# Shaping a nanobody against an AsnC-type protein

The target, an HTH asnC-type domain-containing protein from Sphaerotilaceae: MDSTSASAVTAPAPASLDDIDRRIVDALQRQGRMTFDELAGQVQLSASAVLRRVRRLEESGVIVGYSAIVPPQRLGLTVTALIELRLEPGPAAAHALAGALQDWPEVVECLRLGCDPSRYQLKVISADLAQHGRFMTERLQTLPGLRDCHARFVLEQLRTGRSGPAA

The starting nanobody: QVQLVESGGGLVQAGGSLRLSCAASGFTLSNYAAYWYRQAPGKEREWVAAINKSGKATRYADSVKGRFTISRDNAKNTVYLQMNSLKPEDTAVYYCNVVELSWSSESPSYWGQGTQVTVSA

Here is the predicted structure of the unmutated complex.
Amino acid sequence: MDSTSASAVTAPAPASLDDIDRRIVDALQRQGRMTFDELAGQVQLSASAVLRRVRRLEESGVIVGYSAIVPPQRLGLTVTALIELRLEPGPAAAHALAGALQDWPEVVECLRLGCDPSRYQLKVISADLAQHGRFMTERLQTLPGLRDCHARFVLEQLRTGRSGPAA
Amino acid sequence: QVQLVESGGGLVQAGGSLRLSCAASGFTLSNYAAYWYRQAPGKEREWVAAINKSGKATRYADSVKGRFTISRDNAKNTVYLQMNSLKPEDTAVYYCNVVELSWSSESPSYWGQGTQVTVSA
């Protein structure tokens, strides 16, 4: 690891967001298909000013994309599980998990948890309990370095997520 | 009272074979995934092979793929590692580890004490 290079710089400072940028981001998190005219009305700017700001937010990476929010049940995906696992310490097991995730479309989130860097939480969505069971026994149980594993089913999602309050 | 005991290690010449066993007592292996690890002197422990609870899914480290076979006999409460075409680089203490998938915040996991495998040139 060459972290001592004197010419190496820290990551560029993130673009600063003013109050209006934050209100735009907050509005788009609630309604991603809001028109520039509608957004302009909410932030009290012209549509052309809003367009410039939205494009800057997209180009700078503050807004990385837009997506539809679809309840999994509408796709026939009726089982959601949160699976906490612990791997062998060190980079080999972490790399194996990262590689496996490329081939596991059932896993819609994977988070490495603080306090114990070998712990991860997966959010796994399946059509039914039989598919969930096959994921556990055929994919997860052969994950290299698996030390601990337990799953809990999600009974209800009380709030659909967004990145967080911007304003 | 709960134990995993590895056996079957020993000294063997390069190209030879050994079969390791991992027998459980005090609990039933049929709900556990099983793993083999190995550790050579002065090196970090490395994963070797994995098998799910039914025995239908297996996975191997690249360094042993094609030469080693993990299997299980749940009626005998035992997991096996068949090691063929052994190389001096396979010399290590081999450990058995089993992990149960659980609905609780506890996930039972047991380790054996290890069995020495030595492969002479």

The site on the target ran from a helix (T137, E138, Q141, T142) through a loop (L143 to L146) into a strand (R147 to C149). The nanobody's CDR2 faced the helix, CDR1 its junction with the loop, and CDR3 the strand, while framework residues met the loop and target E88.

Numbering is sequential along each chain, not by an antibody scheme, and residues belong to the binder unless labelled as the target's. However plausible, the structures and binding effects here were predicted, never measured.

## CDR2 and the tip of CDR3

Step 1 combined N52Y, R59Q and S104F. N52 had hydrogen-bonded to the backbone of target T137, R59 had rested on target T142 and P144, and S104 had grazed target H150. The variant ranked far lower than the start and could not be placed reliably. Losing the asparagine's bond may have contributed, though no edit was isolated.

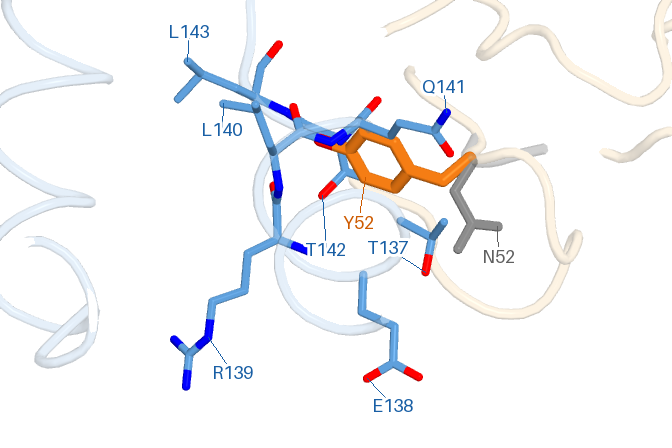
N52Y laid onto the earlier pose near target T137 and Q141, with the old side chain gray, the new one orange and the target blue. The close-ups each come from a single predicted structure, whose polar contacts are dashed; the text goes by what most predictions agree on, which may be fewer bonds.

Step 2 made S104L alone, replacing the serine that skimmed target H150. By the model, binding became less likely. No dependable pose emerged, and so faint an original contact does not explain the drop.

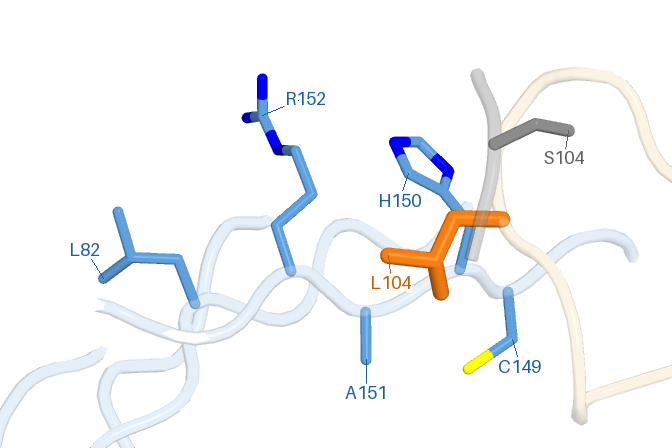
S104L laid onto the earlier pose near target H150 and A151.

## Around the target helix

Step 3 tried A50V in CDR2, where alanine lay against target T142. The ranking scarcely moved, and the start remained the current lead. Valine touched the same threonine, suggesting that its extra methyl groups fitted but added little.

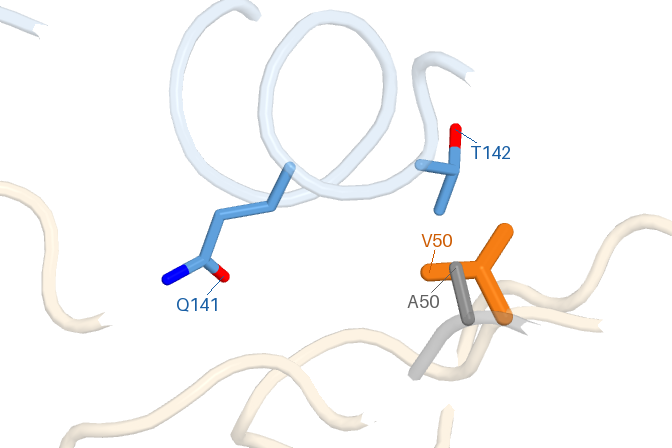
A50V beside target Q141 and T142.

Step 4 brought Y35R, N52P and N97V. Y35 in CDR1 had bonded to the backbone of target Q141 and leaned on target L146, which N97 just reached, while N52 held target T137. This design ranked far lower, with its placement unresolved. A charge in place of an aromatic ring, or a proline unable to donate hydrogen bonds, could have been responsible.

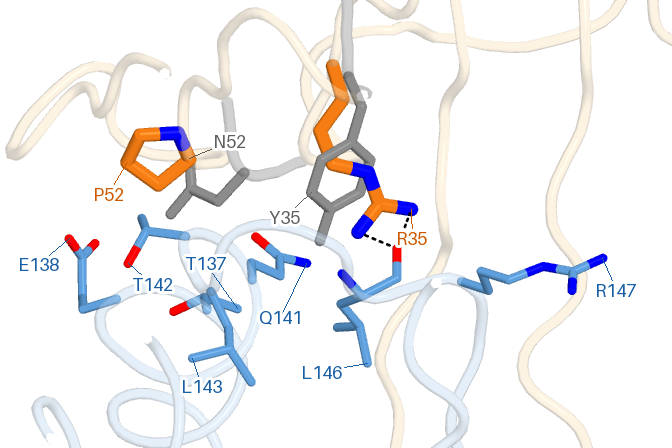
Y35R and N52P near target T137, Q141 and L146.

Step 5, A57G, removed the CDR2 methyl group that rested on target E138. The model judged binding far less likely and settled on no clear arrangement. Glycine probably cost that contact and may also have loosened CDR2.

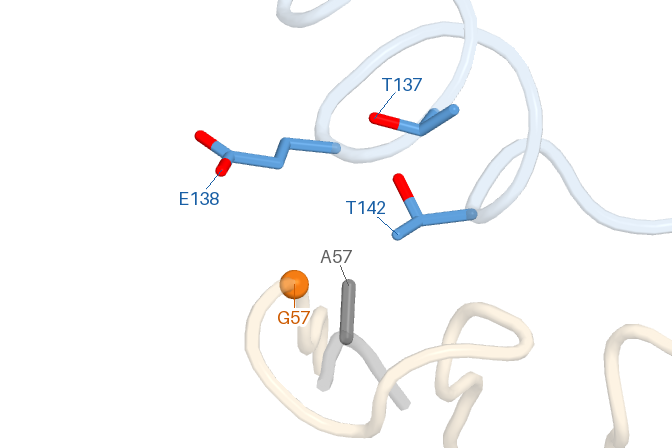
A57G near target T137, E138 and T142.

Step 6 joined A33N, A50S and S102G. A33 had touched target Q141, A50 had touched target T142, and the backbone of S102 had paired with those of target C149 and A151. The variant ranked higher and became the current lead, carrying all three edits forward.

N33 still lay against target Q141, S50 added a hydrogen bond to the backbone of target T142, and G102 only brushed the strand. In the framework, Y37 gained a bond to the backbone of target G145, and R45 no longer sat close to the like charge of target R147. These gains may have outweighed the lost strand pairing, but no single edit can take the credit.

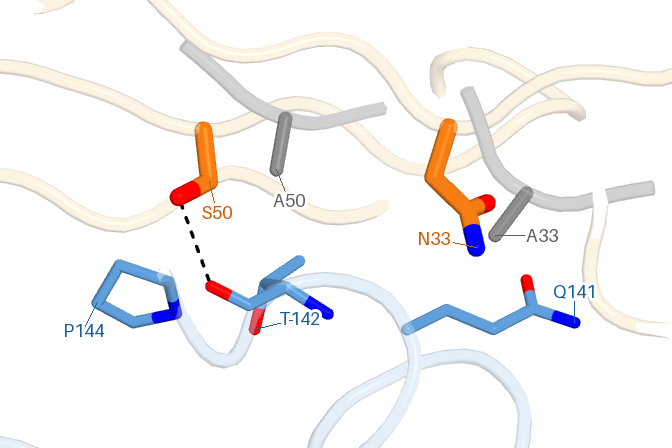
A50S and A33N beside target Q141, T142 and P144.

Step 7, N52S, shortened the side chain that bonded to target T137 and lay on target Q141. It ranked below the current lead and gave no trustworthy pose. Serine can donate a hydrogen bond, but perhaps could not reach as far as asparagine.

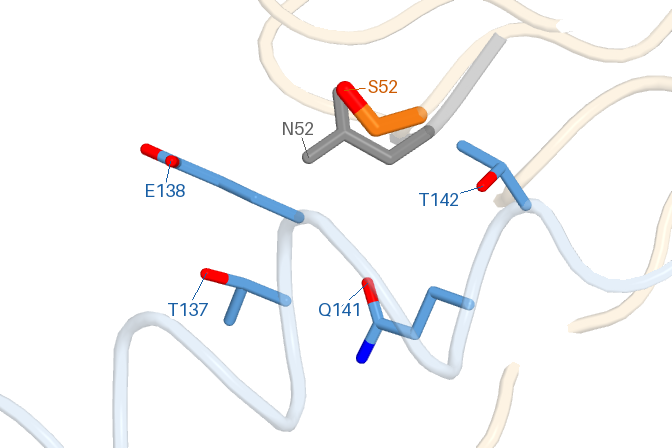
N52S near target T137 and Q141.

Step 8 combined R59Y, N97S and S109N. R59 had contacted target T142, while N97 and S109 lightly touched target R147. Binding was far less likely, by the model, and the geometry was uncertain. A rigid ring may have fitted worse than flexible arginine, although the CDR3 edits could equally have mattered.

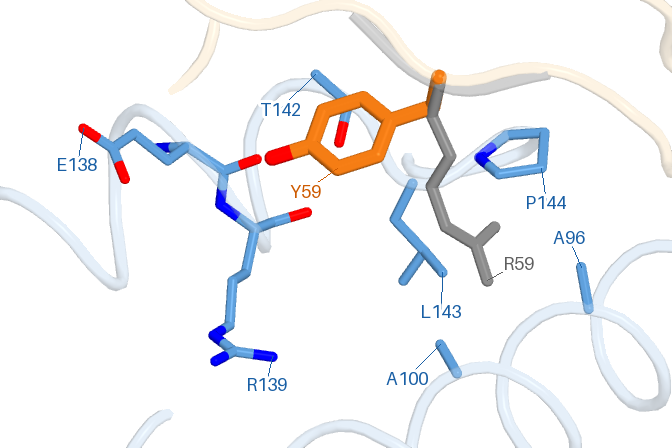
R59Y laid onto the earlier pose near target A100, T142 and P144.

Step 9 made S50N, exchanging the serine bonded to the backbone of target T142. The design fell far down the ranking and had no reliable pose. Polarity alone was evidently insufficient: the longer amide probably could not satisfy its hydrogen bonds in that space.

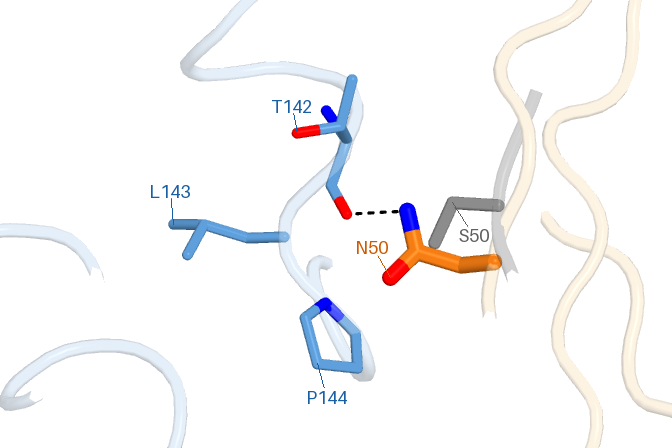
S50N beside target T142, L143 and P144.

Step 10 introduced I51R, at an isoleucine with only a glancing contact to target T142. It ranked far lower, and no convincing complex formed. The contacts do not explain this, but the position usually faces the nanobody's core, where a charge could disturb the support for CDR2.

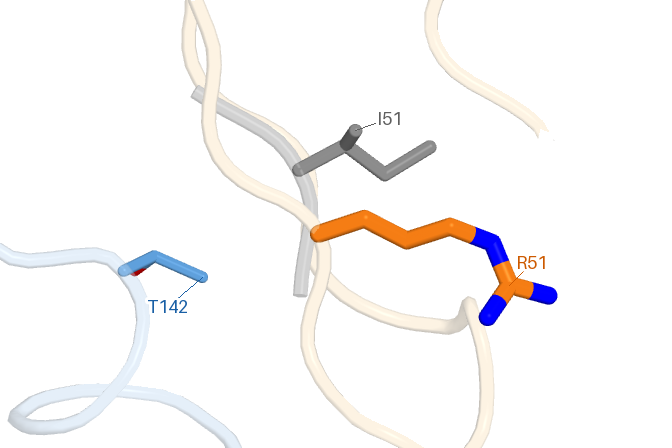
I51R near target T142.

## The target strand and the neighbouring helix

Step 11, S107W, replaced a CDR3 serine that hydrogen-bonded to target D148. The model found this variant less likely to bind and left its position in doubt. A bulky indole was presumably a poor substitute for a small hydroxyl beside a carboxylate.

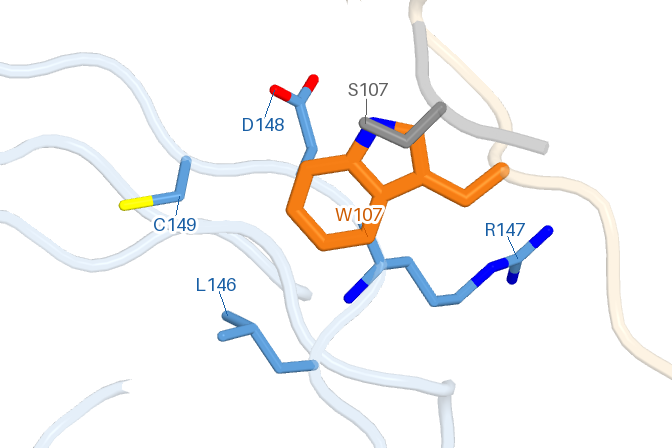
S107W near target R147, D148 and C149.

Step 12 grouped S50G, R59T and W103V. S50 and R59 had both contacted target T142, and W103 had grazed target H150. The result ranked far lower, without a well-defined pose. Trimming two side chains around the same threonine may have left it poorly held, though the effects cannot be separated.

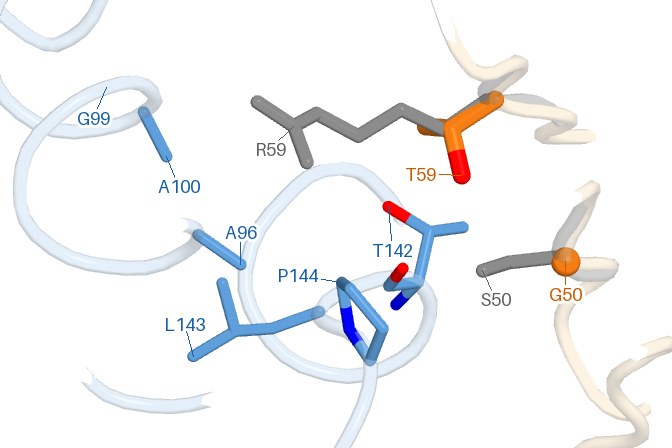
R59T and S50G laid onto the earlier pose near target T142 and P144.

Step 13 made S109A, where serine just reached target R147. Binding became more likely, by the model, and the edit joined the current lead. Alanine kept the faint contact. Elsewhere, N33 and N52 gained hydrogen bonds to target Q141, while Y37 lost its bond to target G145. The benefit was therefore probably indirect, perhaps a small shift in how the nanobody sat.

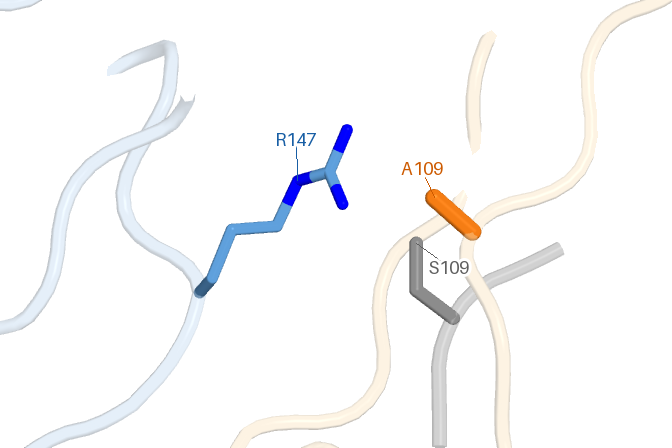
S109A beside target R147.

## The helix–loop junction and the CDR3 rim

Step 14 tried Y35Q. The tyrosine had bonded to the backbones of target Q141 and L143 and pressed against target L143 and P144. This variant ranked far below the current lead and could not be positioned with confidence. Glutamine can form hydrogen bonds, so the missing ring surface was a plausible cause.

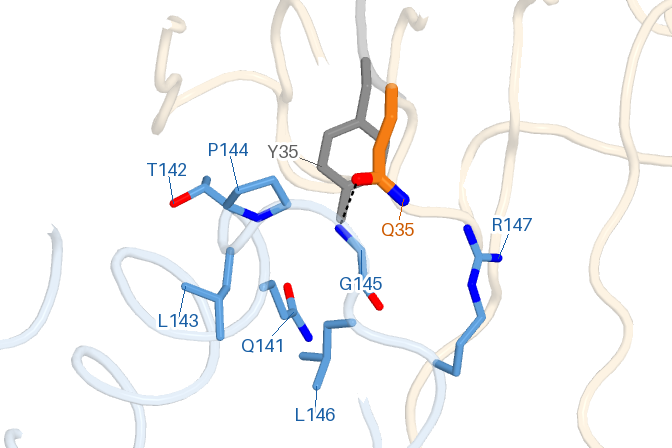
Y35Q near target Q141, L143 and P144.

Step 15, S104K, changed a serine that by then had no consistent target contact. The design ranked about level, and the edit was not kept. Lysine only skimmed target D148, and N33 lost its bond to target Q141. The position seemed too peripheral for the charge to help.

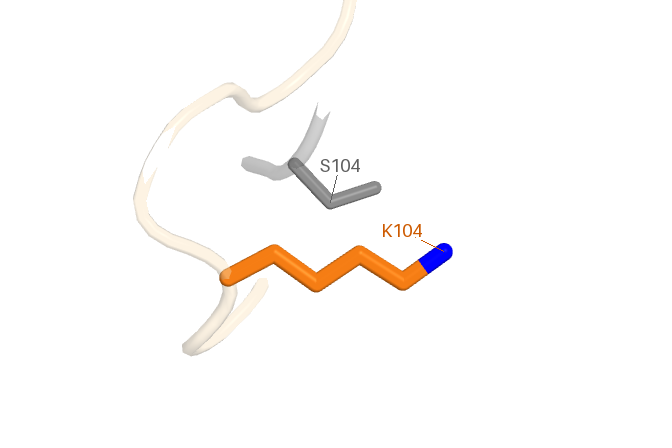
S104K with the old binder laid onto the new pose and no target residue close enough to draw.

Step 16 combined Y35V, N52T and W103A. Y35 had spanned the junction, N52 had bonded to target T137 and Q141, and W103 had brushed target D148. The combination ranked lower. V35 touched only target P144, T52 lay on target Q141 and T142 without hydrogen bonds, and A103 made no lasting contact. R59 gained a salt bridge to target D103, apparently too little to offset the losses.

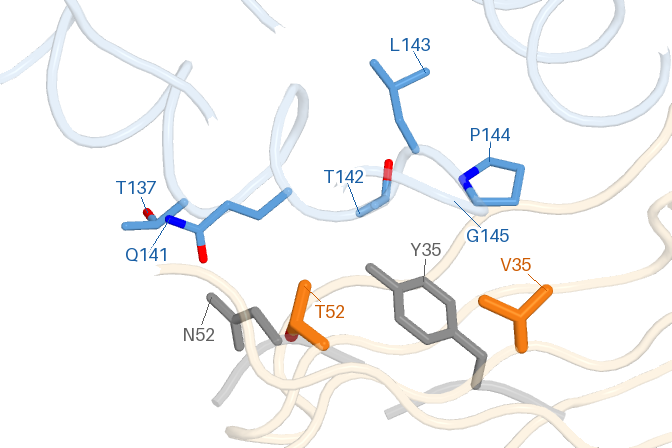
N52T and Y35V near target Q141, T142 and P144.

Step 17 made S50R, at the serine bonded to target T142. By the model, this design was far less likely to bind. It had no credible pose, probably because arginine was too large for a position so close to the target backbone.

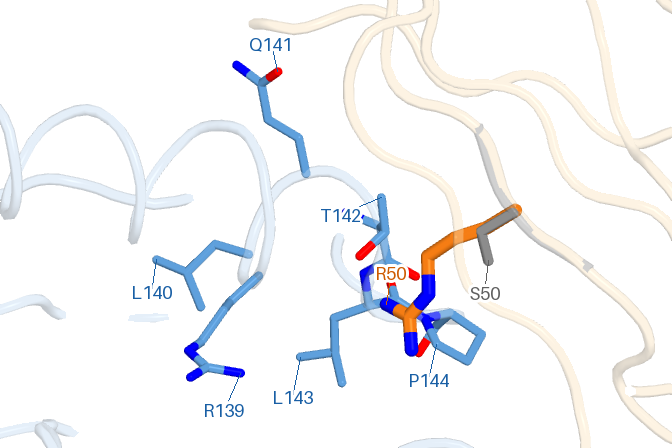
S50R laid onto the earlier pose near target Q141, T142 and L143.

Step 18, Y35F, removed the hydroxyl from the tyrosine that bonded to target Q141 and L143. It ranked higher and became the current lead. Phenylalanine nestled against target T142, L143 and P144 without those bonds, and N52 lost its bond to target Q141. The ring seemed to be what mattered, while the hydroxyl may not have repaid the cost of leaving water.

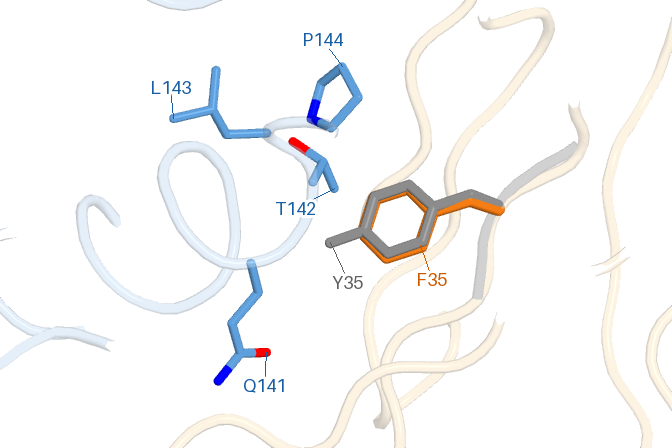
Y35F beside target T142, L143 and P144.

## The whole interface

The best design carried A33N, Y35F, A50S, S102G and S109A: QVQLVESGGGLVQAGGSLRLSCAASGFTLSNYNAFWYRQAPGKEREWVASINKSGKATRYADSVKGRFTISRDNAKNTVYLQMNSLKPEDTAVYYCNVVELGWSSESPAYWGQGTQVTVSA

It ranked far higher than the start, and its predicted interface was moderately confident.

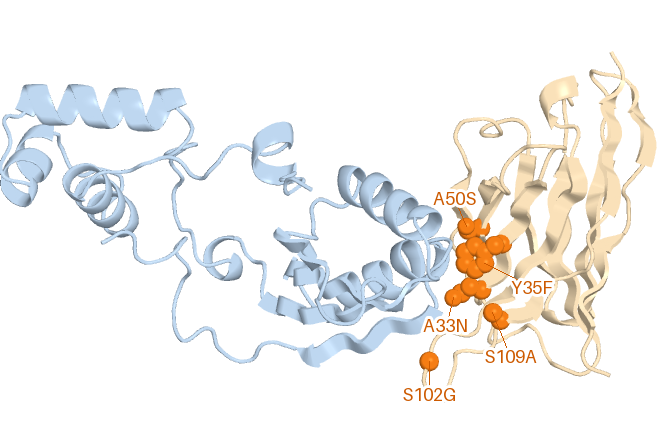
The final complex, with the target pale blue, the binder pale orange and side chains that differ from the start as orange spheres.

The predictions favored a close fit around target Q141 to P144. That meant an aromatic ring at 35, preferably phenylalanine, a small residue at 50, such as serine bonding to target T142, and asparagine at 52 reaching the backbone of target T137. They also favored keeping I51, A57 and S107, with alanine at 109. Contacts never tested by an edit completed the interface, including R45 with target E88, W47 with target P144, and L101 with target L146 and R147.

The choices to avoid, by the model, were non-aromatic residues at 35, longer polar side chains at 50, arginine at 51, glycine at 57, and large hydrophobic groups at 104 or 107.